# Reshaping an antibody interface on a lactoylglutathione lyase family enzyme

The surface covered by this antibody Fv consisted mostly of β-strands, with a few adjoining loop residues, and mixed hydrophobic side chains with acidic and basic ones. It belonged to a catechol 2,3-dioxygenase-like lactoylglutathione lyase family enzyme from Robiginitomaculaceae.

Target sequence: MGNVIKRTTLMVRDMERSLVFFRDILGAKIWFDRPFTLDGGGLPIGKKGDKLRLCIIQFDHDEIGMIGLMEFLDPVMPAPEVSYDLGYGNPVFVVVAEDAQAIYDKASAAGFKTRGEPKEWSTTGAKGETKHFLSTFLWDNDGHFFECNQVTKIDAPE

Starting Fv: VH: EVQLLESGGGLVQPGGSLRLSCAASGFTSKHTLDSWVRQAPGKGLEWVSAIFSASDIAYYADSVKGRFTISRDNSKNTLYLQMNSLRAEDTAVYYCAREDYATRETTILWGRGTLVTVSS VL: QSVLTQPPSVSAAPGQKVTISCSGSSSNIGGQLVSWYQQLPGTAPKLLIYDDDKRPSGIPDRFSGSKSGTSATLGITGLQTGDEADYYCGTEDFSGSPYVFGGGTKLTVL

This is the structural model for those sequences.
Amino acid sequence: MGNVIKRTTLMVRDMERSLVFFRDILGAKIWFDRPFTLDGGGLPIGKKGDKLRLCIIQFDHDEIGMIGLMEFLDPVMPAPEVSYDLGYGNPVFVVVAEDAQAIYDKASAAGFKTRGEPKEWSTTGAKGETKHFLSTFLWDNDGHFFECNQVTKIDAPE
Amino acid sequence: EVQLLESGGGLVQPGGSLRLSCAASGFTSKHTLDSWVRQAPGKGLEWVSAIFSASDIAYYADSVKGRFTISRDNSKNTLYLQMNSLRAEDTAVYYCAREDYATRETTILWGRGTLVTVSS
Amino acid sequence: QSVLTQPPSVSAAPGQKVTISCSGSSSNIGGQLVSWYQQLPGTAPKLLIYDDDKRPSGIPDRFSGSKSGTSATLGITGLQTGDEADYYCGTEDFSGSPYVFGGGTKLTVL
């Protein structure tokens, strides 16, 4: 039995702004949303007695691919300047998108940063098929980067 | 002086419904976890349900899941518990409780309770 | 059957000390913060101890809390007749119901 990464938890500076990104634009559902008091024995964040909010959002999969969003309620922690440069230690989240154009339109209208406009591309699959994509690239409120790929067509092998 | 006041209790037949209210006065915190806790006659405390003031996601004890619905009207600073399909074992004093998460010093305020009796 | 186990009753004379135990598991007491509640006869519960060992304002220092492993303890020194009440431990539980109470302990001051 192998190890599984079940959830990725992101530290966020503004829960309501992050929920616009994950719930309203990416279409995830809130699965869990409540405050808690940090006990100090687990994650190396904050101190015992700190008040936090955890929101767990679920994409279209029952067991894996959930995102946790964690916000300090008291004390409010200083937020670093957001960087849009990807470097060592920065993850790239890859999203299977139902409608990449809609994601781009909603994100742009809500003032989130995008990497250009949606881009068409294709690649050869393992069985020789040609997969065609429409992709959009964007950052959330804390500078986490998302590659959202929509499969638009699959052509059979020649 | 911060107070919580429950209302809506009473006598109801099995299978019936009641709606409890908990009005808060003098309370200004924007980050609260609001709960219903019940105590059957001569018994201990049983947690029933909770909801966070910033959220629509609610939590329920297994014994009430599917029958009870917690809700909150932030504009009226009022917590509700809709109780459907009531059973004799739901007979209890129902307390509302509010935990403040806006500061590190934990403050939990309790109402004085409202009695629900489920009996033929 | 309560997830958190407390003795049903304890008793002692005025001026003496008692302890009340609360036993749980790694999904609750072992990984979460423990609170203690006092319920005087005919009244609503009130918070007595939070974060395992901290007292809210207005709670005298003869009330104390501690935790070791999956067990928590409430200590009361200098017992007074007004301490006669039911005492409950409570904590979050991440294996079942989001919050659980102990079964309660009746303190009698003789």

Every structure and binding effect here was computed, so each is a plausible estimate rather than a measurement. Antibody residues carry H: (heavy) or L: (light), target residues have no prefix, and numbering is sequential along each chain. Each mutant was built from and compared with the template, the best design up to that point.

## 1. L:G31S and L:L33F

With L:G31S and L:L33F, predicted affinity fell sharply. Position L:31 only grazed D39, as glycine or serine. Nearby in CDR-L1, L:L33 had rested against T37, D39 and K48, and phenylalanine added L38. However, the salt bridge from L:D52 to K48 disappeared, suggesting that the larger ring disturbed a useful charge pair.

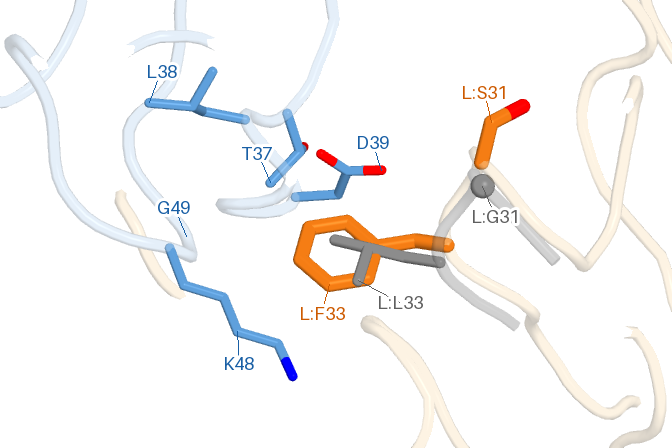
L:L33F and L:G31S near T37, L38, D39 and K48, with old side chains gray, new ones orange and target residues blue. Throughout, dashed lines are the polar contacts of just the one model drawn; a bond that most other predictions lack is treated as absent in the text.

## 2. H:Y101M and H:A102Y

The mutant carrying H:Y101M and H:A102Y was predicted to bind far worse. In CDR-H3, H:Y101 had lain against P35, F36 and K51, while H:A102 scarcely reached D74. The mutant could not be placed reliably on the target, so no new contacts were available to explain the result.

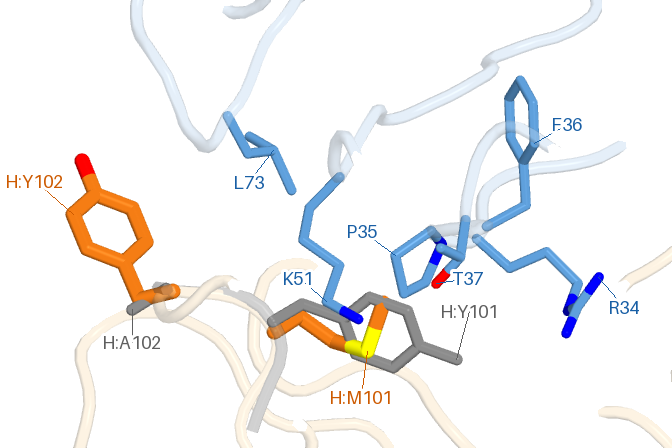
H:Y101M and H:A102Y beside P35, F36 and K51.

## 3. H:L33I and H:A54T

Together, H:L33I and H:A54T were predicted to impair binding. Isoleucine kept the CDR-H1 contact with P35. In CDR-H2, H:A54 had only skimmed E16, D33 and R53, whereas threonine hydrogen-bonded to D33. Meanwhile, H:Y59 lost its hydrogen bond to the D33 backbone and its packing against R34, which may have outweighed the new bond.

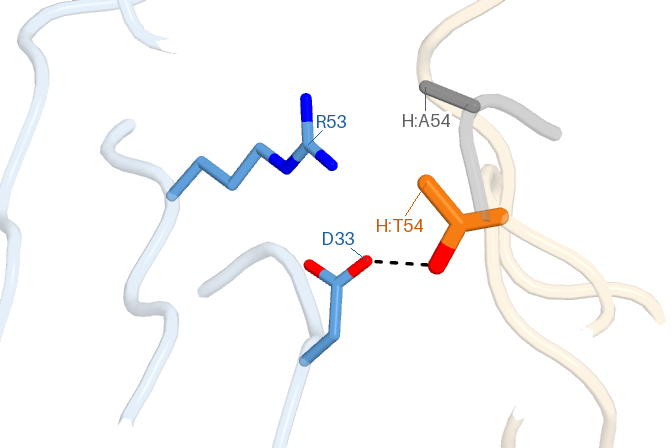
H:A54T with D33 and R53.

## 4. H:Y101L and L:L33I

Predicted affinity fell steeply with H:Y101L and L:L33I. The first removed the aromatic ring beside P35, F36 and K51, and the second moved the branch point of the side chain facing T37, D39 and K48. No dependable binding arrangement emerged, leaving the cause unresolved.

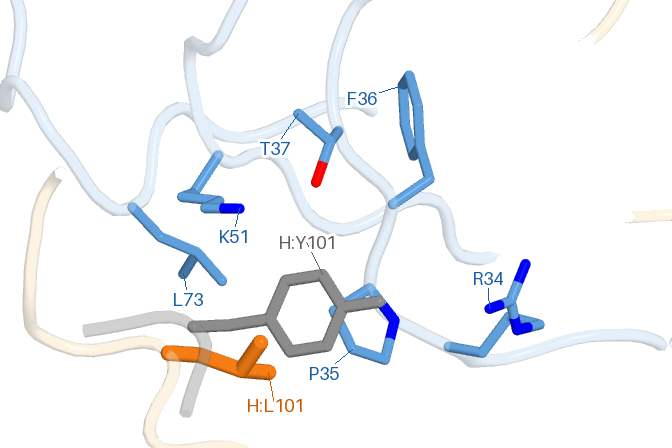
H:Y101L near P35, F36 and K51, with the mutant overlaid on the template's pose.

## 5. H:I57P and H:R104T

This mutant combined H:I57P with H:R104T and was predicted to bind worse. Proline in CDR-H2 nearly lost touch with I30 and D33, and H:Y59 came away from F32. In CDR-H3, H:R104 had formed a salt bridge with D50, hydrogen-bonded to the K48 backbone and lain along G49, D74 and P75. Threonine kept only the packing with D74 and the hydrogen bond from its own backbone to that residue. A short, neutral side chain probably could not replace arginine's reach and charge.

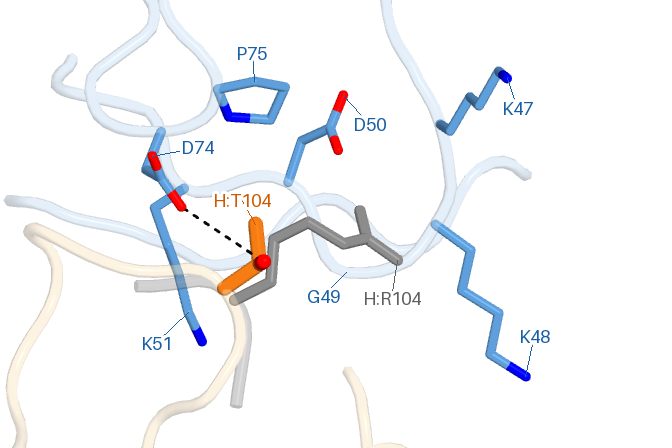
H:R104T among K48, G49, D50, D74 and P75.

## 6. H:F52W and H:R104D

H:F52W with H:R104D was predicted to impair binding severely. H:F52, in CDR-H2, had fitted against R34, P35 and R53. The mutant's placement was too uncertain to read contacts from. Aspartate near D50 could have turned attraction into repulsion, and tryptophan might have crowded its site.

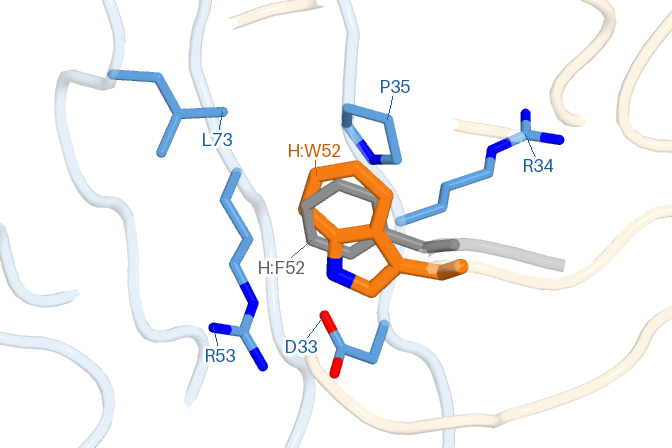
H:F52W beside D33, R34, P35 and R53.

## 7. H:H31Y and L:L33V

Predicted affinity rose with H:H31Y and L:L33V, and this mutant became the template. Tyrosine in CDR-H1 met L73, as histidine had. The smaller valine held T37 and K48 but released D39.

Around them, L:D52 gained packing against K48, L:E92 hydrogen-bonded to the T37 backbone, and L:F94 reached F32 as H:Y59 left it. Trimming L:33 may have let the light chain settle more snugly, although tyrosine could also have suited the hydrophobic L73 better.

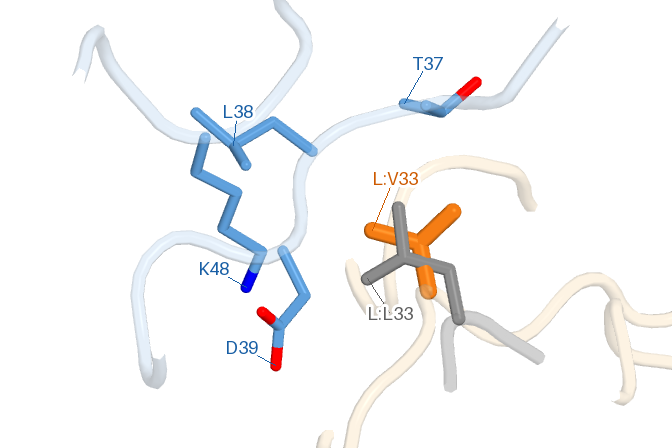
L:L33V facing T37, L38, D39 and K48.

## 8. H:Y101F and L:Q32M

H:Y101F and L:Q32M left predicted affinity essentially unchanged, and neither was kept. Phenylalanine preserved the packing with P35 and F36 and added K51, while L:F94 lost contact with F36. Position L:32 stayed at the fringe of D39. The hydroxyl of H:Y101 therefore seemed dispensable in this template.

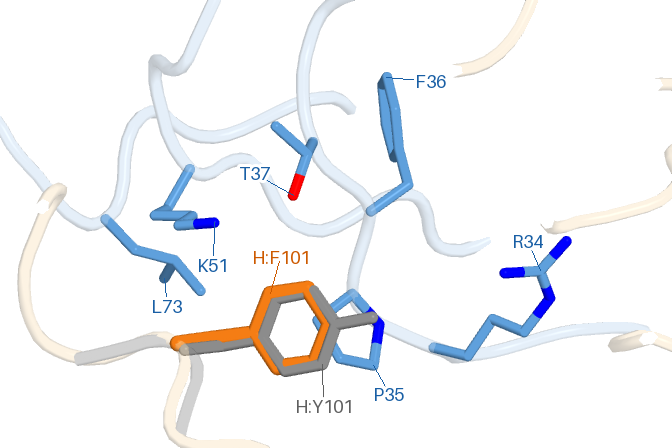
H:Y101F next to P35, F36 and K51.

## 9. H:A102D and L:P98L

The mutant with H:A102D and L:P98L was predicted to bind about as well as the template, which stayed in place. Position H:102 still hardly met D74. In CDR-L3, L:P98 had engaged R34 through packing and a backbone hydrogen bond, whereas leucine merely brushed F32 and R34. H:Y59 regained F32, but L:V33 lost K48, and L:E92 lost F36 and T37. The contacts did not explain why these losses cost so little.

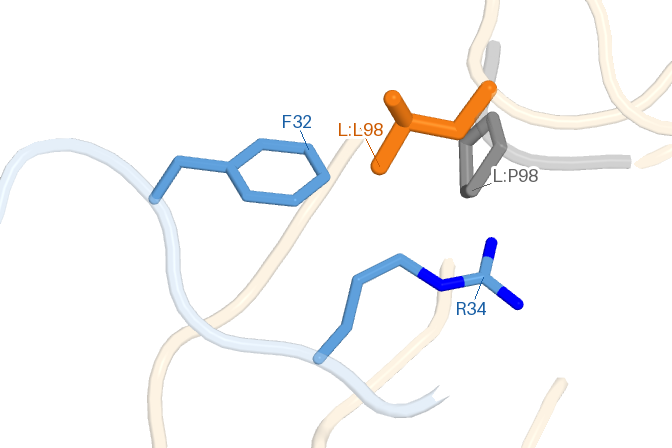
L:P98L with F32 and R34.

## 10. H:Y59F and H:R104L

Introducing H:Y59F and H:R104L was predicted to impair binding. Without its hydroxyl, H:59 lost the hydrogen bond to the D33 backbone, and its ring shifted contact from R34 to F32. Leucine at H:104 retained D74 and P75 but gave up K48, G49 and the D50 salt bridge. L:V33 also lost K48. Both substitutions removed polar interactions that hydrophobic contact apparently did not replace.

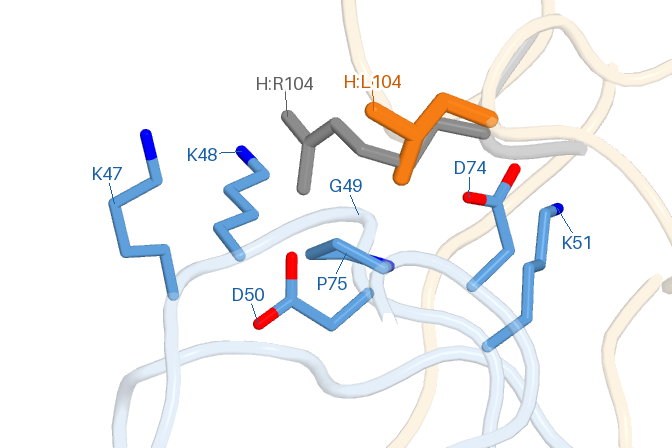
H:R104L near K48, D50, D74 and P75.

## 11. H:Y101S and H:T106I

Predicted affinity fell when H:Y101S was paired with H:T106I. Serine touched P35 but no longer F36, and isoleucine could not make threonine's hydrogen bond to K51. H:R104 lost P75, L:V33 lost K48, and L:E92 traded packing against F36 for R34. The two substitutions probably loosened the fit of CDR-H3.

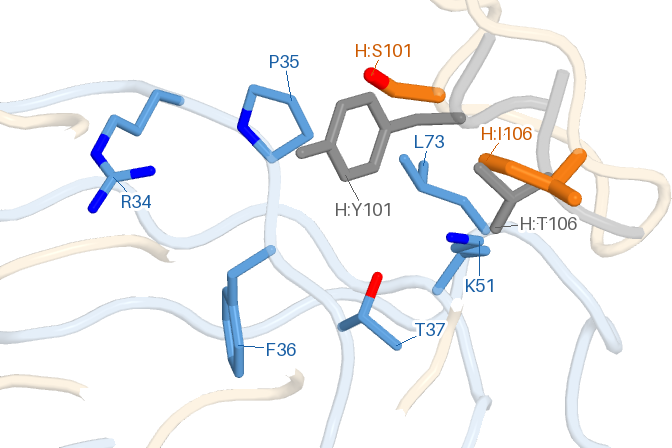
H:Y101S and H:T106I alongside P35, F36 and K51.

## 12. H:I57F and L:E92D

H:I57F and L:E92D were predicted to improve binding, and both entered the template. Where isoleucine had met I30 and D33, phenylalanine spanned I30, W31, F32 and D33, and H:Y59 returned to F32. In CDR-L3, the shorter aspartate kept the R34 salt bridge while giving up F36 and the T37 backbone. H:S55 also lost packing against D33, and L:V33 against K48.

A broad ring covering a largely hydrophobic stretch of strand was a plausible source of the gain, though neither substitution was tested alone.

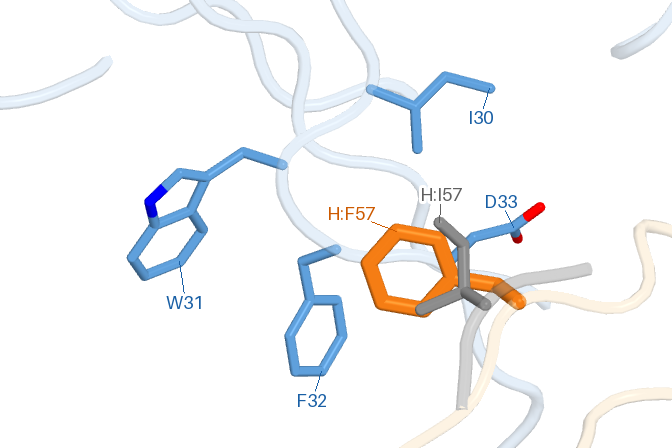
H:I57F along I30, W31, F32 and D33.

## 13. L:V33Y and L:F94Y

With L:V33Y and L:F94Y, the antibody was predicted to bind worse. L:V33 had touched T37 and D39 in this template. Tyrosine added L38 and K48 and hydrogen-bonded to the L38 backbone, but L:D52 lost its packing and salt bridge with K48, echoing mutant 1. L:Y94 made no lasting contact where phenylalanine had met F32 and F36, and H:R104 lost P75. The local gains at L:33 seemed too small to cover these losses.

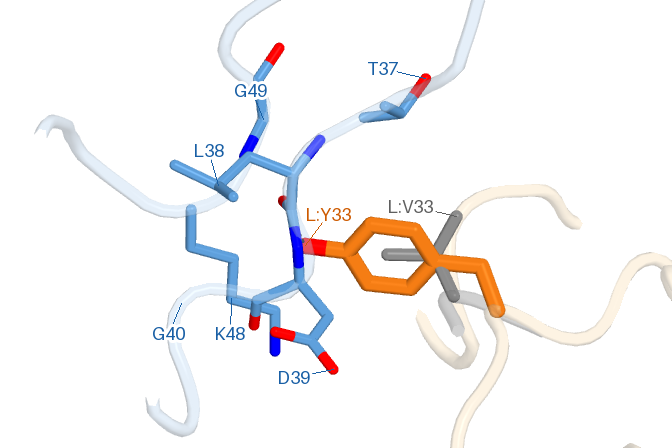
L:V33Y beside T37, L38, D39 and K48.

## 14. H:F52Q and H:R104Y

A large fall in predicted affinity followed H:F52Q and H:R104Y. Glutamine stayed against D33 and P35 and hydrogen-bonded to D33, but lost the ring's contacts with R34 and R53. Tyrosine at H:104 kept only its backbone hydrogen bond to D74. Aromatic faces often pair well with arginines, so losing H:F52 may have compounded the loss of the D50 salt bridge.

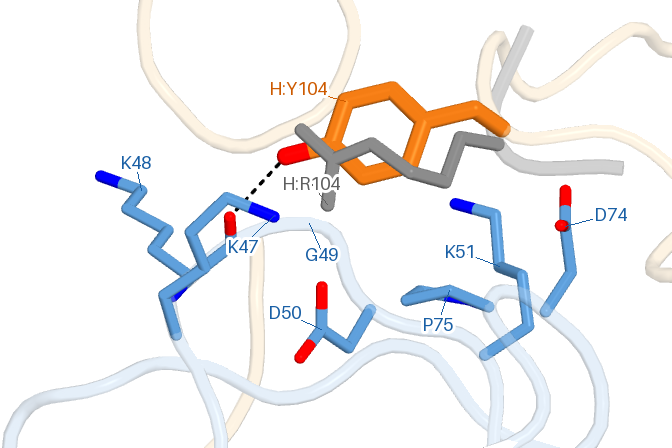
H:R104Y with K48, G49, D50, D74 and P75.

## 15. H:Y101W and L:D51E

The substitutions H:Y101W and L:D51E were predicted to impair binding. Tryptophan extended the packing from P35 and F36 to T37 and K51, but lacked the hydrogen bond that H:Y101 made to R34 in this template. In CDR-L2, glutamate turned a marginal position into one that touched T37 and formed a salt bridge with K51, while L:D52 lost packing against K48. The contacts did not clearly account for the decline, though the larger side chains may have strained the fit.

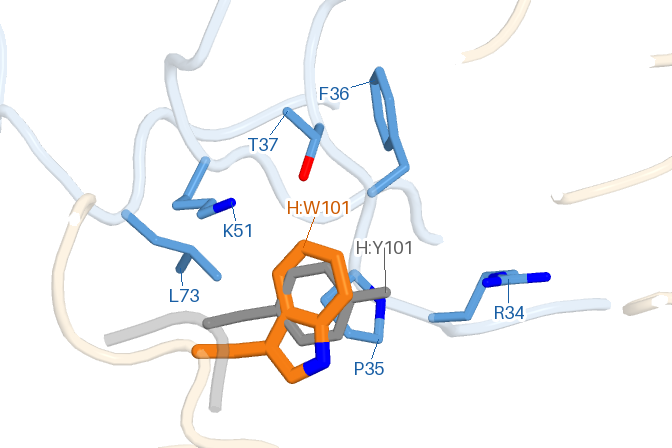
H:Y101W among R34, P35, F36, T37 and K51.

## The final design

Mutant 12 was the best design, carrying H:H31Y, H:I57F, L:L33V and L:E92D. It was predicted to bind far better than the starting Fv, and its interface was modelled with confidence.

Final Fv: VH: EVQLLESGGGLVQPGGSLRLSCAASGFTSKYTLDSWVRQAPGKGLEWVSAIFSASDFAYYADSVKGRFTISRDNSKNTLYLQMNSLRAEDTAVYYCAREDYATRETTILWGRGTLVTVSS VL: QSVLTQPPSVSAAPGQKVTISCSGSSSNIGGQVVSWYQQLPGTAPKLLIYDDDKRPSGIPDRFSGSKSGTSATLGITGLQTGDEADYYCGTDDFSGSPYVFGGGTKLTVL

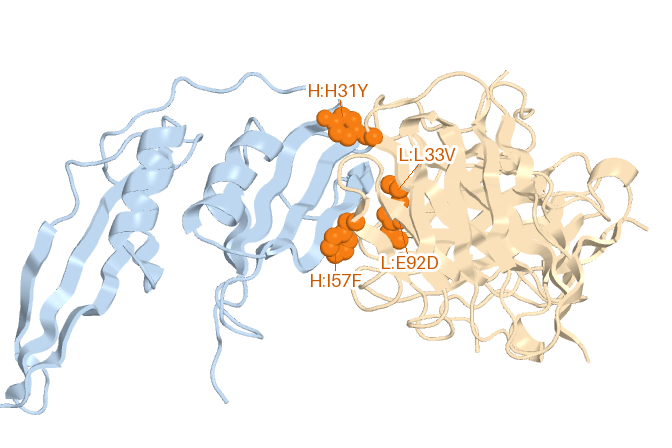
The whole final complex, with the target pale blue, the antibody pale orange and side chains that differ from the start as orange spheres.

## What this target wants from a binder

Because substitutions came in pairs, preferences at single positions remained inferences. Along the strand from I30 to F36, the predictions favored aromatic side chains: phenylalanine at H:52, H:57 and L:94, tyrosine at H:59 to bond with the D33 backbone, and tyrosine or phenylalanine at H:101 over P35 and F36. The preferred design also placed H:Y31 against L73 and a small hydrophobic valine at L:33 against T37.

Around that core, the predictions favored matched charges and hydrogen bonds: arginine at H:104 for D50, aspartate at L:52 for K48, an acidic side chain at L:92 for R34, and threonine at H:106 for K51.

They disfavored mutants that replaced H:R104, removed or enlarged the ring at H:52 or H:101, or put an aromatic residue at L:33. Extra contacts at a substituted position were a poor guide to predicted affinity, especially when a neighbor lost a salt bridge or hydrogen bond.